# Mutations in a nanobody designed against HypA

The target is HypA from Bacillota, a maturation factor that helps deliver nickel to hydrogenase.

Target sequence: MHELGICDALLKMLRNVAEEDQLQNVQSITVEVGTLSGVVPRFLSDCWQAVIDGTEFAAVDMIVETVEGEAQCIECGERFVADLERLRCPSCGGNKLTPVSGTDLTLKEILDAN

Starting nanobody: QLQLVESGGGLVQPGGSLRLSCAASGFRFLDSSMAWVRQPHGKGLEYIAQIPGEGFIKYYSDSVKGRFTISRDNAKNTLYLQMNSLKPEDTAMYYCAKSTDSDPDDISYKGQGTQVTVSS

A model of the two together, with the target as the first chain:
Amino acid sequence: MHELGICDALLKMLRNVAEEDQLQNVQSITVEVGTLSGVVPRFLSDCWQAVIDGTEFAAVDMIVETVEGEAQCIECGERFVADLERLRCPSCGGNKLTPVSGTDLTLKEILDAN
Amino acid sequence: QLQLVESGGGLVQPGGSLRLSCAASGFRFLDSSMAWVRQPHGKGLEYIAQIPGEGFIKYYSDSVKGRFTISRDNAKNTLYLQMNSLKPEDTAMYYCAKSTDSDPDDISYKGQGTQVTVSS
Repeated sequence: MHELGICDALLKMLRNVAEEDQLQNVQSITVEVGTLSGVVPRFLSDCWQAVIDGTEFAAVDMIVETVEGEAQCIECGERFVADLERLRCPSCGGNKLTPVSGTDLTLKEILDAN
Repeated sequence: QLQLVESGGGLVQPGGSLRLSCAASGFRFLDSSMAWVRQPHGKGLEYIAQIPGEGFIKYYSDSVKGRFTISRDNAKNTLYLQMNSLKPEDTAMYYCAKSTDSDPDDISYKGQGTQVTVSS
């Protein structure tokens, strides 16, 4: 499952930053998830809990923020904010779309209690 | 024989752009978490951007968010840092760094660095 591997990578990133910046009491991380990333926020949160259990970060909350992705219609060239409930070009109604942004996940913030 | 060779630094005016490159060899680049760190003169290292081997998960420090973009080309074993809207406080030696996958002292190797100077 991609979400479990994603959370393992996030844990390693958190560990790297915490070691380098000497963070001793991390309270939360904020993850920015593109709507066209293929990552399901609920599954990501569940996987985070599983990955951090038994680690030095077991009390760290994950805050998930969504960034709306943009798509482009291959047929007419229209660029638009993708609507995941209706992946269709708003101009021509076509369904041949390519993502142009919002395909990534970003570790946006690490909140340390001091 | 692990090597990381940074290039692309130089002198630029505030508001300008630079693109840094890091050529990597001697290890499985695809499997490695890579980072850019910087060191302003007389100061400590700052971890500014990080990207794992598959390349879609990214971390940016607050000081560079929205201005810098980390990317990698695994076919060319190359790490990139696109730096836009440069400020005098971005002046630093920039290093490409390789992490191990589990160790808290995770920068296992860093290159010689490339100097970025943003004139005021």

The site pairs a helix near the target's N terminus with a strand near its C terminus. It includes hydrophobic residues such as I6, M13, L105 and L107, and polar ones such as K12, N16, E19 and D104. Numbering is sequential along each chain and follows no antibody scheme. Nothing here has been measured: structures and outcomes alike are computed predictions.

The starting nanobody has no reliably predicted position on HypA. Each mutant is made from the best design so far and compared with it.

1. Y59E, just after CDR2, and D106N, in CDR3, give a mutant that is predicted to bind worse than the start. One trades an aromatic ring for a carboxylate, and the other removes a charge. Neither design has a dependable placement, so there are no contacts to explain the difference, and the starting sequence stays.

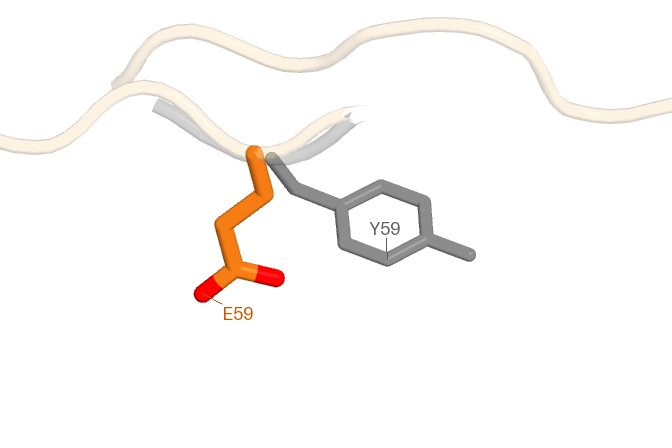
Y59E with the old binder laid onto the new pose, the old side chain gray and the new one orange; target residues, blue in close-ups, are too distant to be drawn. Dashes in these pictures mark polar contacts in a single prediction; a bond that most other predictions lack is treated as absent in the text.

2. With I51M and K58F, at either end of CDR2, predicted binding is worse. A branched side chain becomes flexible, and a positive one becomes aromatic. The nanobody still finds no definite position, which leaves the cause open, and both mutations are dropped.

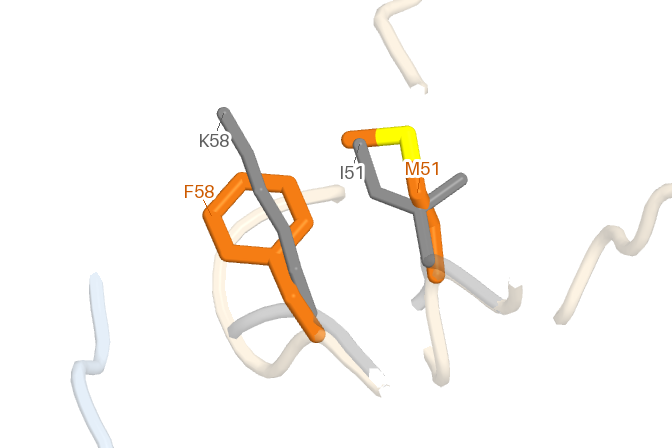
K58F and I51M, with the old binder laid onto the new pose and no target residue near enough to draw.

3. G53P in CDR2 comes with D106G in CDR3, and the mutant is predicted to bind far better. A well-defined complex now appears. Binder P53 makes no consistent contact, while G106 grazes target N16 and E19. Proline may stiffen CDR2 in a useful shape, and glycine may let CDR3 approach the helix by removing an acidic side chain near target E19. Neither can be credited alone, and both are carried forward.

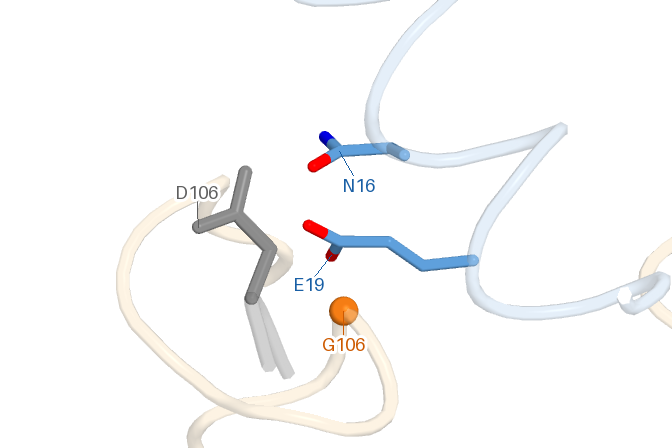
D106G with target N16 and E19.

4. The pair Y59F and D101T, the latter in CDR3, is predicted to bind far worse. Beforehand, binder Y59 lies against target M13, V17 and L107, spanning helix and strand. Binder D101 rests against target K12 and R15, with a salt bridge to R15 and a backbone hydrogen bond to N16. The mutant has no reliable placement. Losing the tyrosine hydroxyl, the aspartate charge or both could be responsible, and neither mutation is kept.

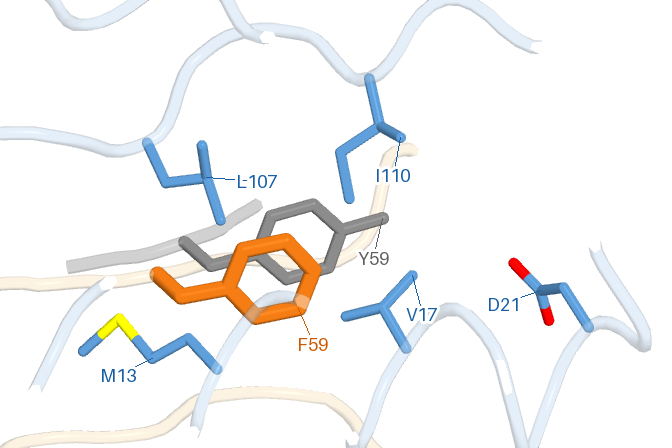
Y59F with target M13, V17, D21, L107 and I110.

5. T100H and D105W, both in CDR3, make predicted binding far worse. Binder T100 only brushes target N16, as D105 does target E20, yet the defined complex disappears when they are replaced. A light contact need not mean spare room: the rings may crowd the helix or reshape the loop. The best design so far is unchanged.

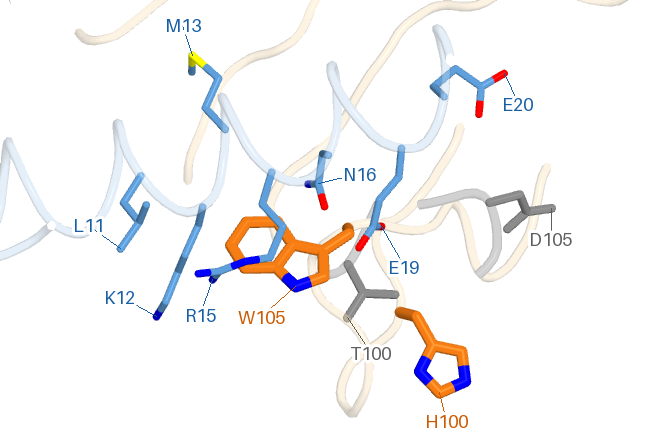
D105W and T100H laid onto the earlier design's pose, with target residues including R15, N16, E19 and E20.

6. P104H, alone in CDR3, is predicted to bind about the same. The proline's glancing contact with target E19 goes, and histidine finds no lasting partner. Binder D101 also loses its packing and salt bridge with target R15, which suggests that this pairing is dispensable. The mutation is not carried forward.

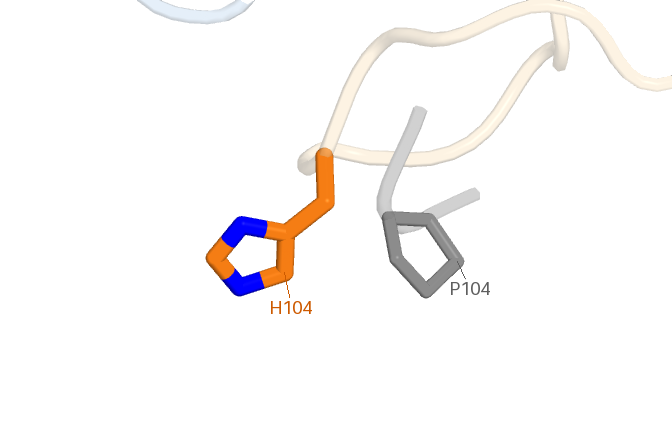
P104H, with the old binder laid onto the new pose and no target residue within drawing distance.

7. Combining Q50Y, just before CDR2, with D105Y gives a mutant predicted to bind far worse. Binder Q50 sits against target M13 and hydrogen-bonds to N16, whereas binder D105 only skims target E20. With the tyrosines, the placement becomes uncertain. A rigid ring probably cannot reproduce the glutamine's hydrogen bond, although bulk at binder position 105 is again a suspect. Both are discarded.

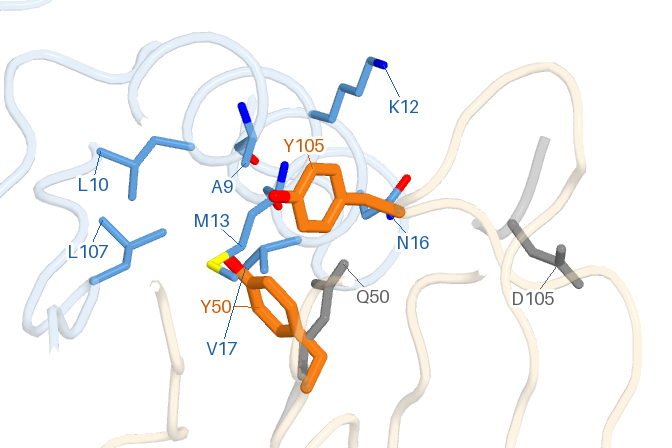
Q50Y and D105Y laid onto the earlier design's pose, with target residues including K12, M13, N16 and V17.

8. I57M in CDR2 and D103G in CDR3 are together predicted to bind far worse. Binder I57 nestles against target I6 and M13, and binder D103 lightly meets target E19. The mutant has no trustworthy pose and is set aside. Methionine may fit the hydrophobic patch less snugly than branched isoleucine, or glycine may loosen CDR3.

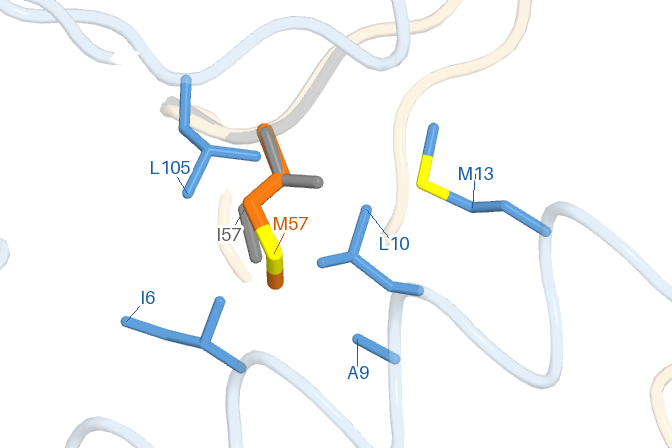
I57M with target I6, A9, L10, M13 and L105.

9. S33I, in CDR1, is predicted to bind better. Serine has no steady partner, but isoleucine lies against target K12 and M13, plausibly covering the methionine and the hydrocarbon stem of the lysine. Elsewhere, binder Y47 gains contact with target N16, and binder Q50 gains a hydrogen bond to the backbone of target M13. Binder D101 moves its salt bridge from target R15 to K12, and binder Y59 leaves target M13. As the only mutation, S33I accounts for the net gain, and it joins the best design so far.

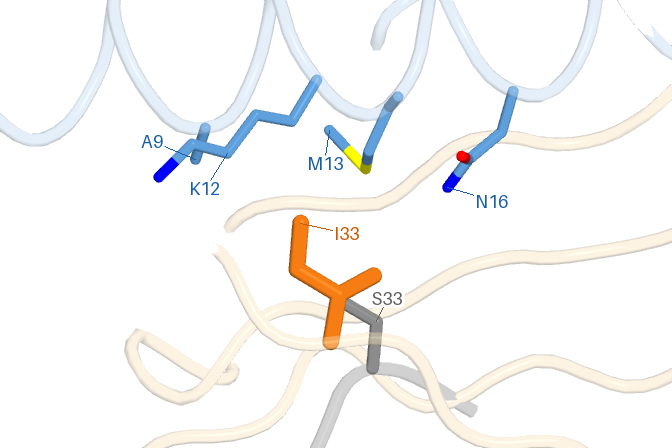
S33I with target A9, K12, M13 and N16.

10. Predicted binding is worse with F56R and K58R in CDR2. Binder F56 contacts target H2, I6, V39, D104 and L105, and of this packing arginine retains only D104. Binder R58 keeps the lysine's salt bridge to target D104 but no longer lies snugly against it. The main-chain hydrogen bonds survive, from binder 56 to target L105 and from binder 58 to target L105 and L107. The loss therefore seems to lie in side-chain packing, and neither arginine is kept.

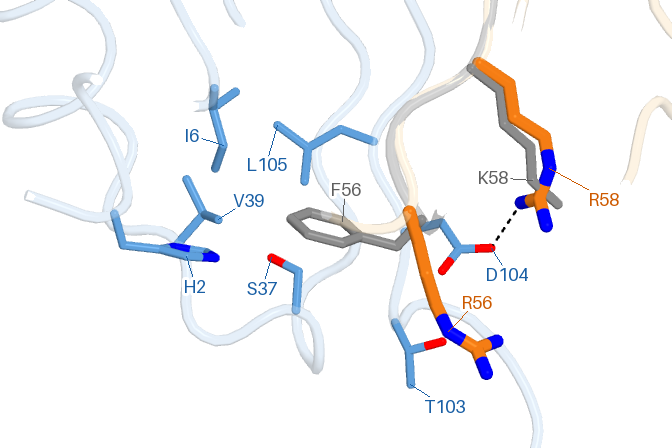
F56R and K58R with target H2, I6, S37, V39, T103, D104 and L105.

11. The mutant carrying I33W and I57Y is predicted to bind far worse. Both binder isoleucines face the target helix, I33 at K12 and M13 and I57 at I6. With aromatic replacements, no clear complex emerges. The larger rings may hold the nanobody off the helix, though either could be the cause. The isoleucines stay.

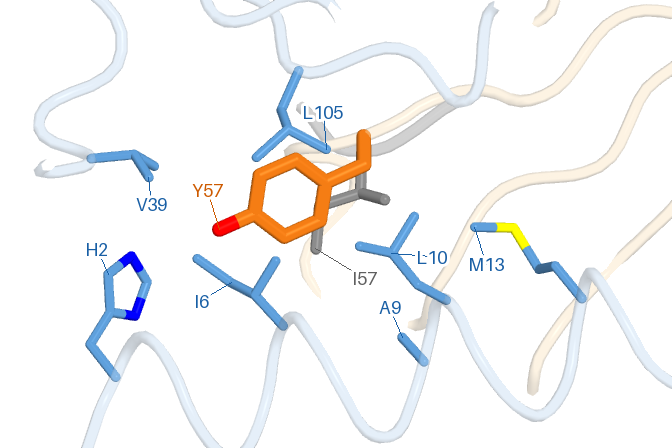
I57Y laid onto the earlier design's pose, with target residues including I6, L10, M13 and L105.

12. F56I with T100N is predicted to bind far worse. Binder T100 has no persistent contact at this stage, whereas F56 reaches the target's helix, its strand and the loop at V39. The mutant cannot be placed reliably and is dropped. Loss of the ring is the likelier cause, but an effect of asparagine on CDR3 cannot be excluded.

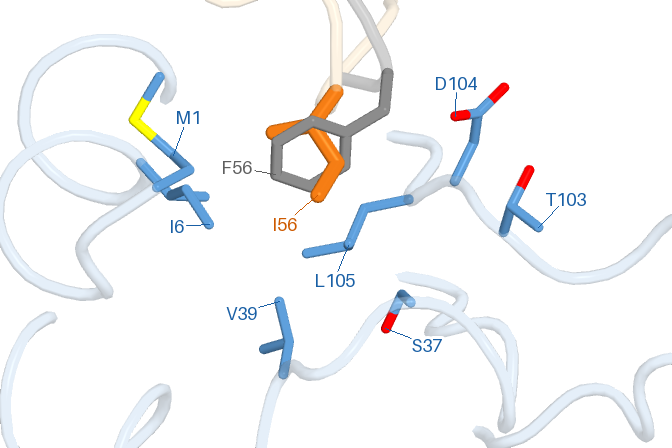
F56I with target M1, I6, S37, V39, T103, D104 and L105.

13. S32Y, in CDR1, leaves predicted binding essentially unchanged. Neither serine nor tyrosine engages the target consistently. Although it neighbours binder I33, this position apparently lies outside the interface, where a larger side chain adds little. Serine is retained.

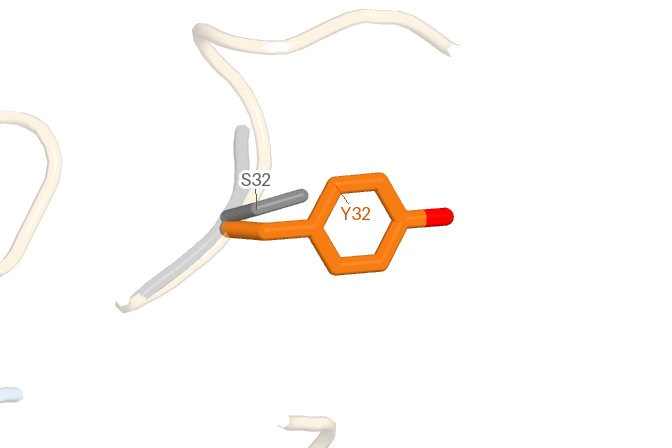
S32Y, with no target residue close enough to show.

14. On its own, I51F is predicted to bind far worse. Binder I51 makes only marginal contact with target M13, yet the phenylalanine mutant has no settled position. That contact hardly explains so large an effect. The ring may instead disturb the nanobody's own packing at the base of CDR2. Isoleucine stays.

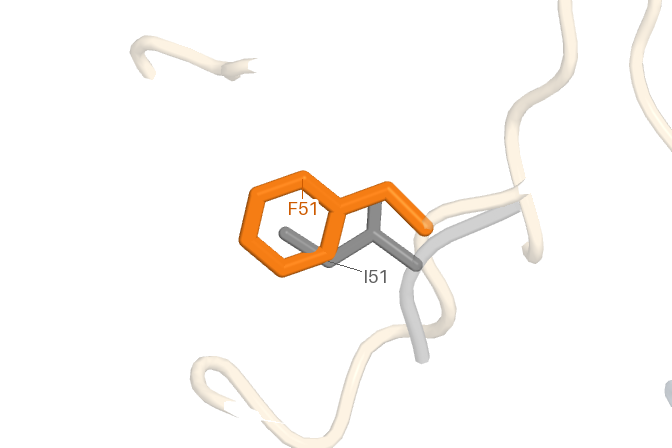
I51F, with no target residue near enough to draw.

15. F56L and D101N together make predicted binding far worse. Binder L56 keeps target I6 and L105, including the main-chain hydrogen bond, but loses H2, V39 and D104. Binder N101 cannot form the salt bridge to target K12 and merely grazes K12 and R15. Binder I57 gains contact with target L10, M13 and L105, while binder K58 loses its packing against target D104. The smaller side chain at 56, the lost charge at 101 or both may be to blame, and the pair is rejected.

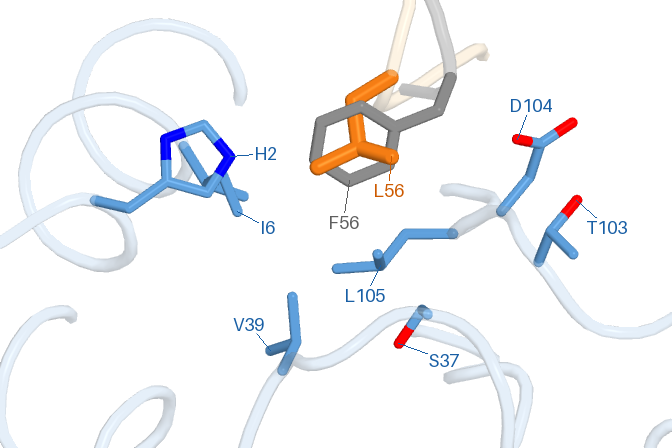
F56L with target H2, I6, S37, V39, T103, D104 and L105.

16. The single mutant F56W is predicted to bind far worse. Tryptophan retains target I6, V39 and L105 and the main-chain hydrogen bond, but loses H2 and D104. Binder Q50 gains packing against target N16. These modest shifts only partly explain the drop, but they suggest that the particular shape of phenylalanine matters beyond its being aromatic. Binder F56 remains.

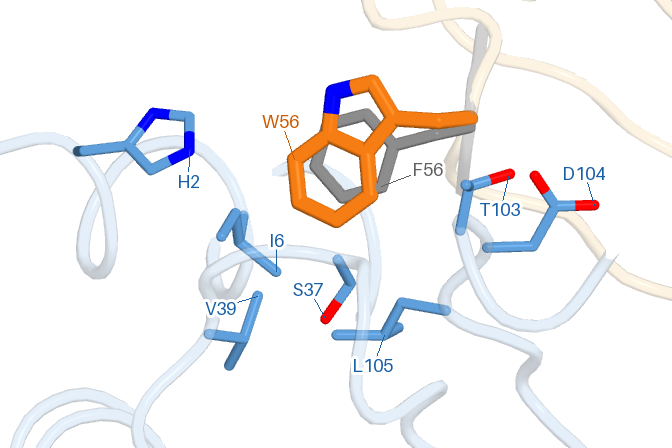
F56W with target H2, I6, S37, V39, T103, D104 and L105.

17. With P52D in CDR2 and D105G in CDR3, the nanobody is predicted to bind better. Binder D52 meets target A9 and M13 more lightly than proline does, while G105 brushes target R15, N16 and E19, where aspartate has no steady contact. Binder F56 gains target S37, and binder I57 gains target M13 and L105. Binder K58 loses its packing against target D104, and binder D101 its salt bridge to target K12. CDR2 may seat better, and glycine may relieve repulsion from target E19, but the contributions cannot be separated. Both mutations are carried forward.

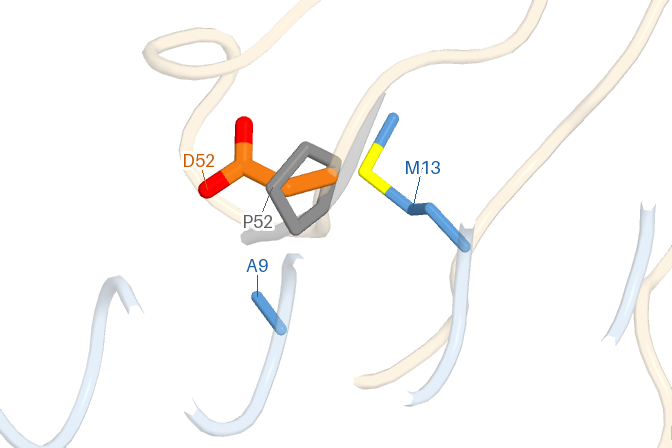
P52D with target A9 and M13.

18. T100D and G105S yield a mutant predicted to bind about as well as the best design so far. Binder position 100 loses its faint contact with target N16, and S105 skims only target E19. Binder D101 regains its salt bridge to target K12, while the backbone of binder G106 loses a hydrogen bond to target N16. These changes may offset each other, and neither mutation is adopted.

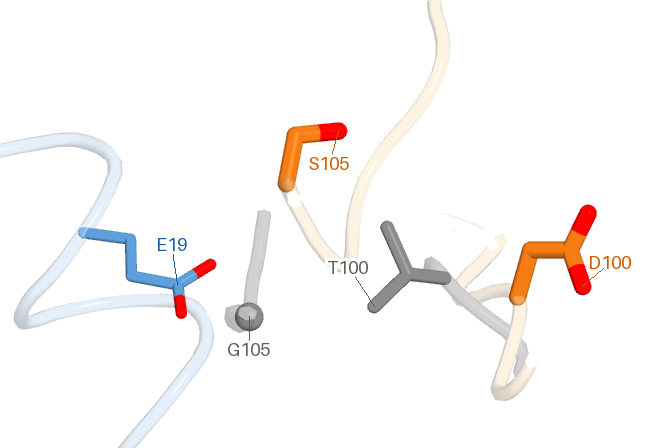
G105S and T100D with target E19, the old binder laid onto the new pose.

The best design overall is mutant 17, which carries S33I, P52D, G53P, D105G and D106G. It is predicted to bind far better than the start, with a confidently modelled interface.

Final nanobody: QLQLVESGGGLVQPGGSLRLSCAASGFRFLDSIMAWVRQPHGKGLEYIAQIDPEGFIKYYSDSVKGRFTISRDNAKNTLYLQMNSLKPEDTAMYYCAKSTDSDPGGISYKGQGTQVTVSS

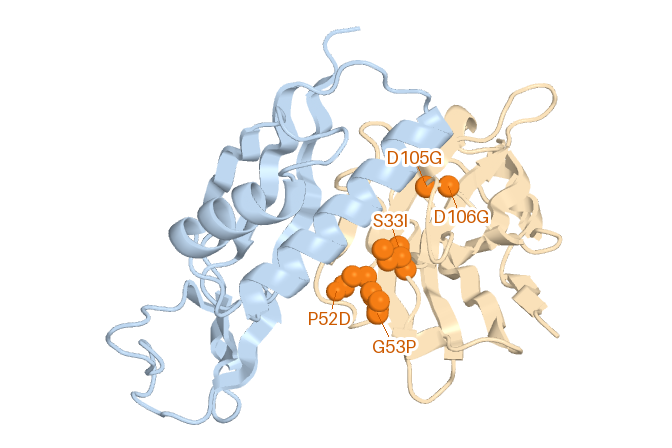
The whole final complex, with the target pale blue, the binder pale orange and the side chains that differ from the start as orange spheres.

Against this site, the predictions favor a binder that pairs its backbone with the target strand and covers the adjoining hydrophobic surface. Binder F56 and K58 supply the main-chain hydrogen bonds, and K58 adds a salt bridge to target D104. Phenylalanine is preferred at binder position 56, among target I6, S37, V39, D104 and L105. Binder I33 and I57 suit the helix around target M13, while binder Y59 covers target V17, L107 and I110, and binder K65 hydrogen-bonds to the backbone of target K108.

Around target N16, the predictions favor polar partners and a close approach. Binder Q50, S99 and the G106 backbone hydrogen-bond to it, and binder Y47 lies across target N16, V17 and E20. Small, uncharged residues are favored at binder positions 105 and 106, although those glycines arrive together with D52 and P53, which may share the credit. The salt bridges from binder D101 appear less important, since they come and go without tracking the outcome.

The clearest things to avoid are tryptophan at binder position 56 and phenylalanine at 51. Paired mutations also argue, less directly, against other replacements of binder F56, against replacing Y59 or D101, and against large aromatic side chains at 33, 50, 57 and 105.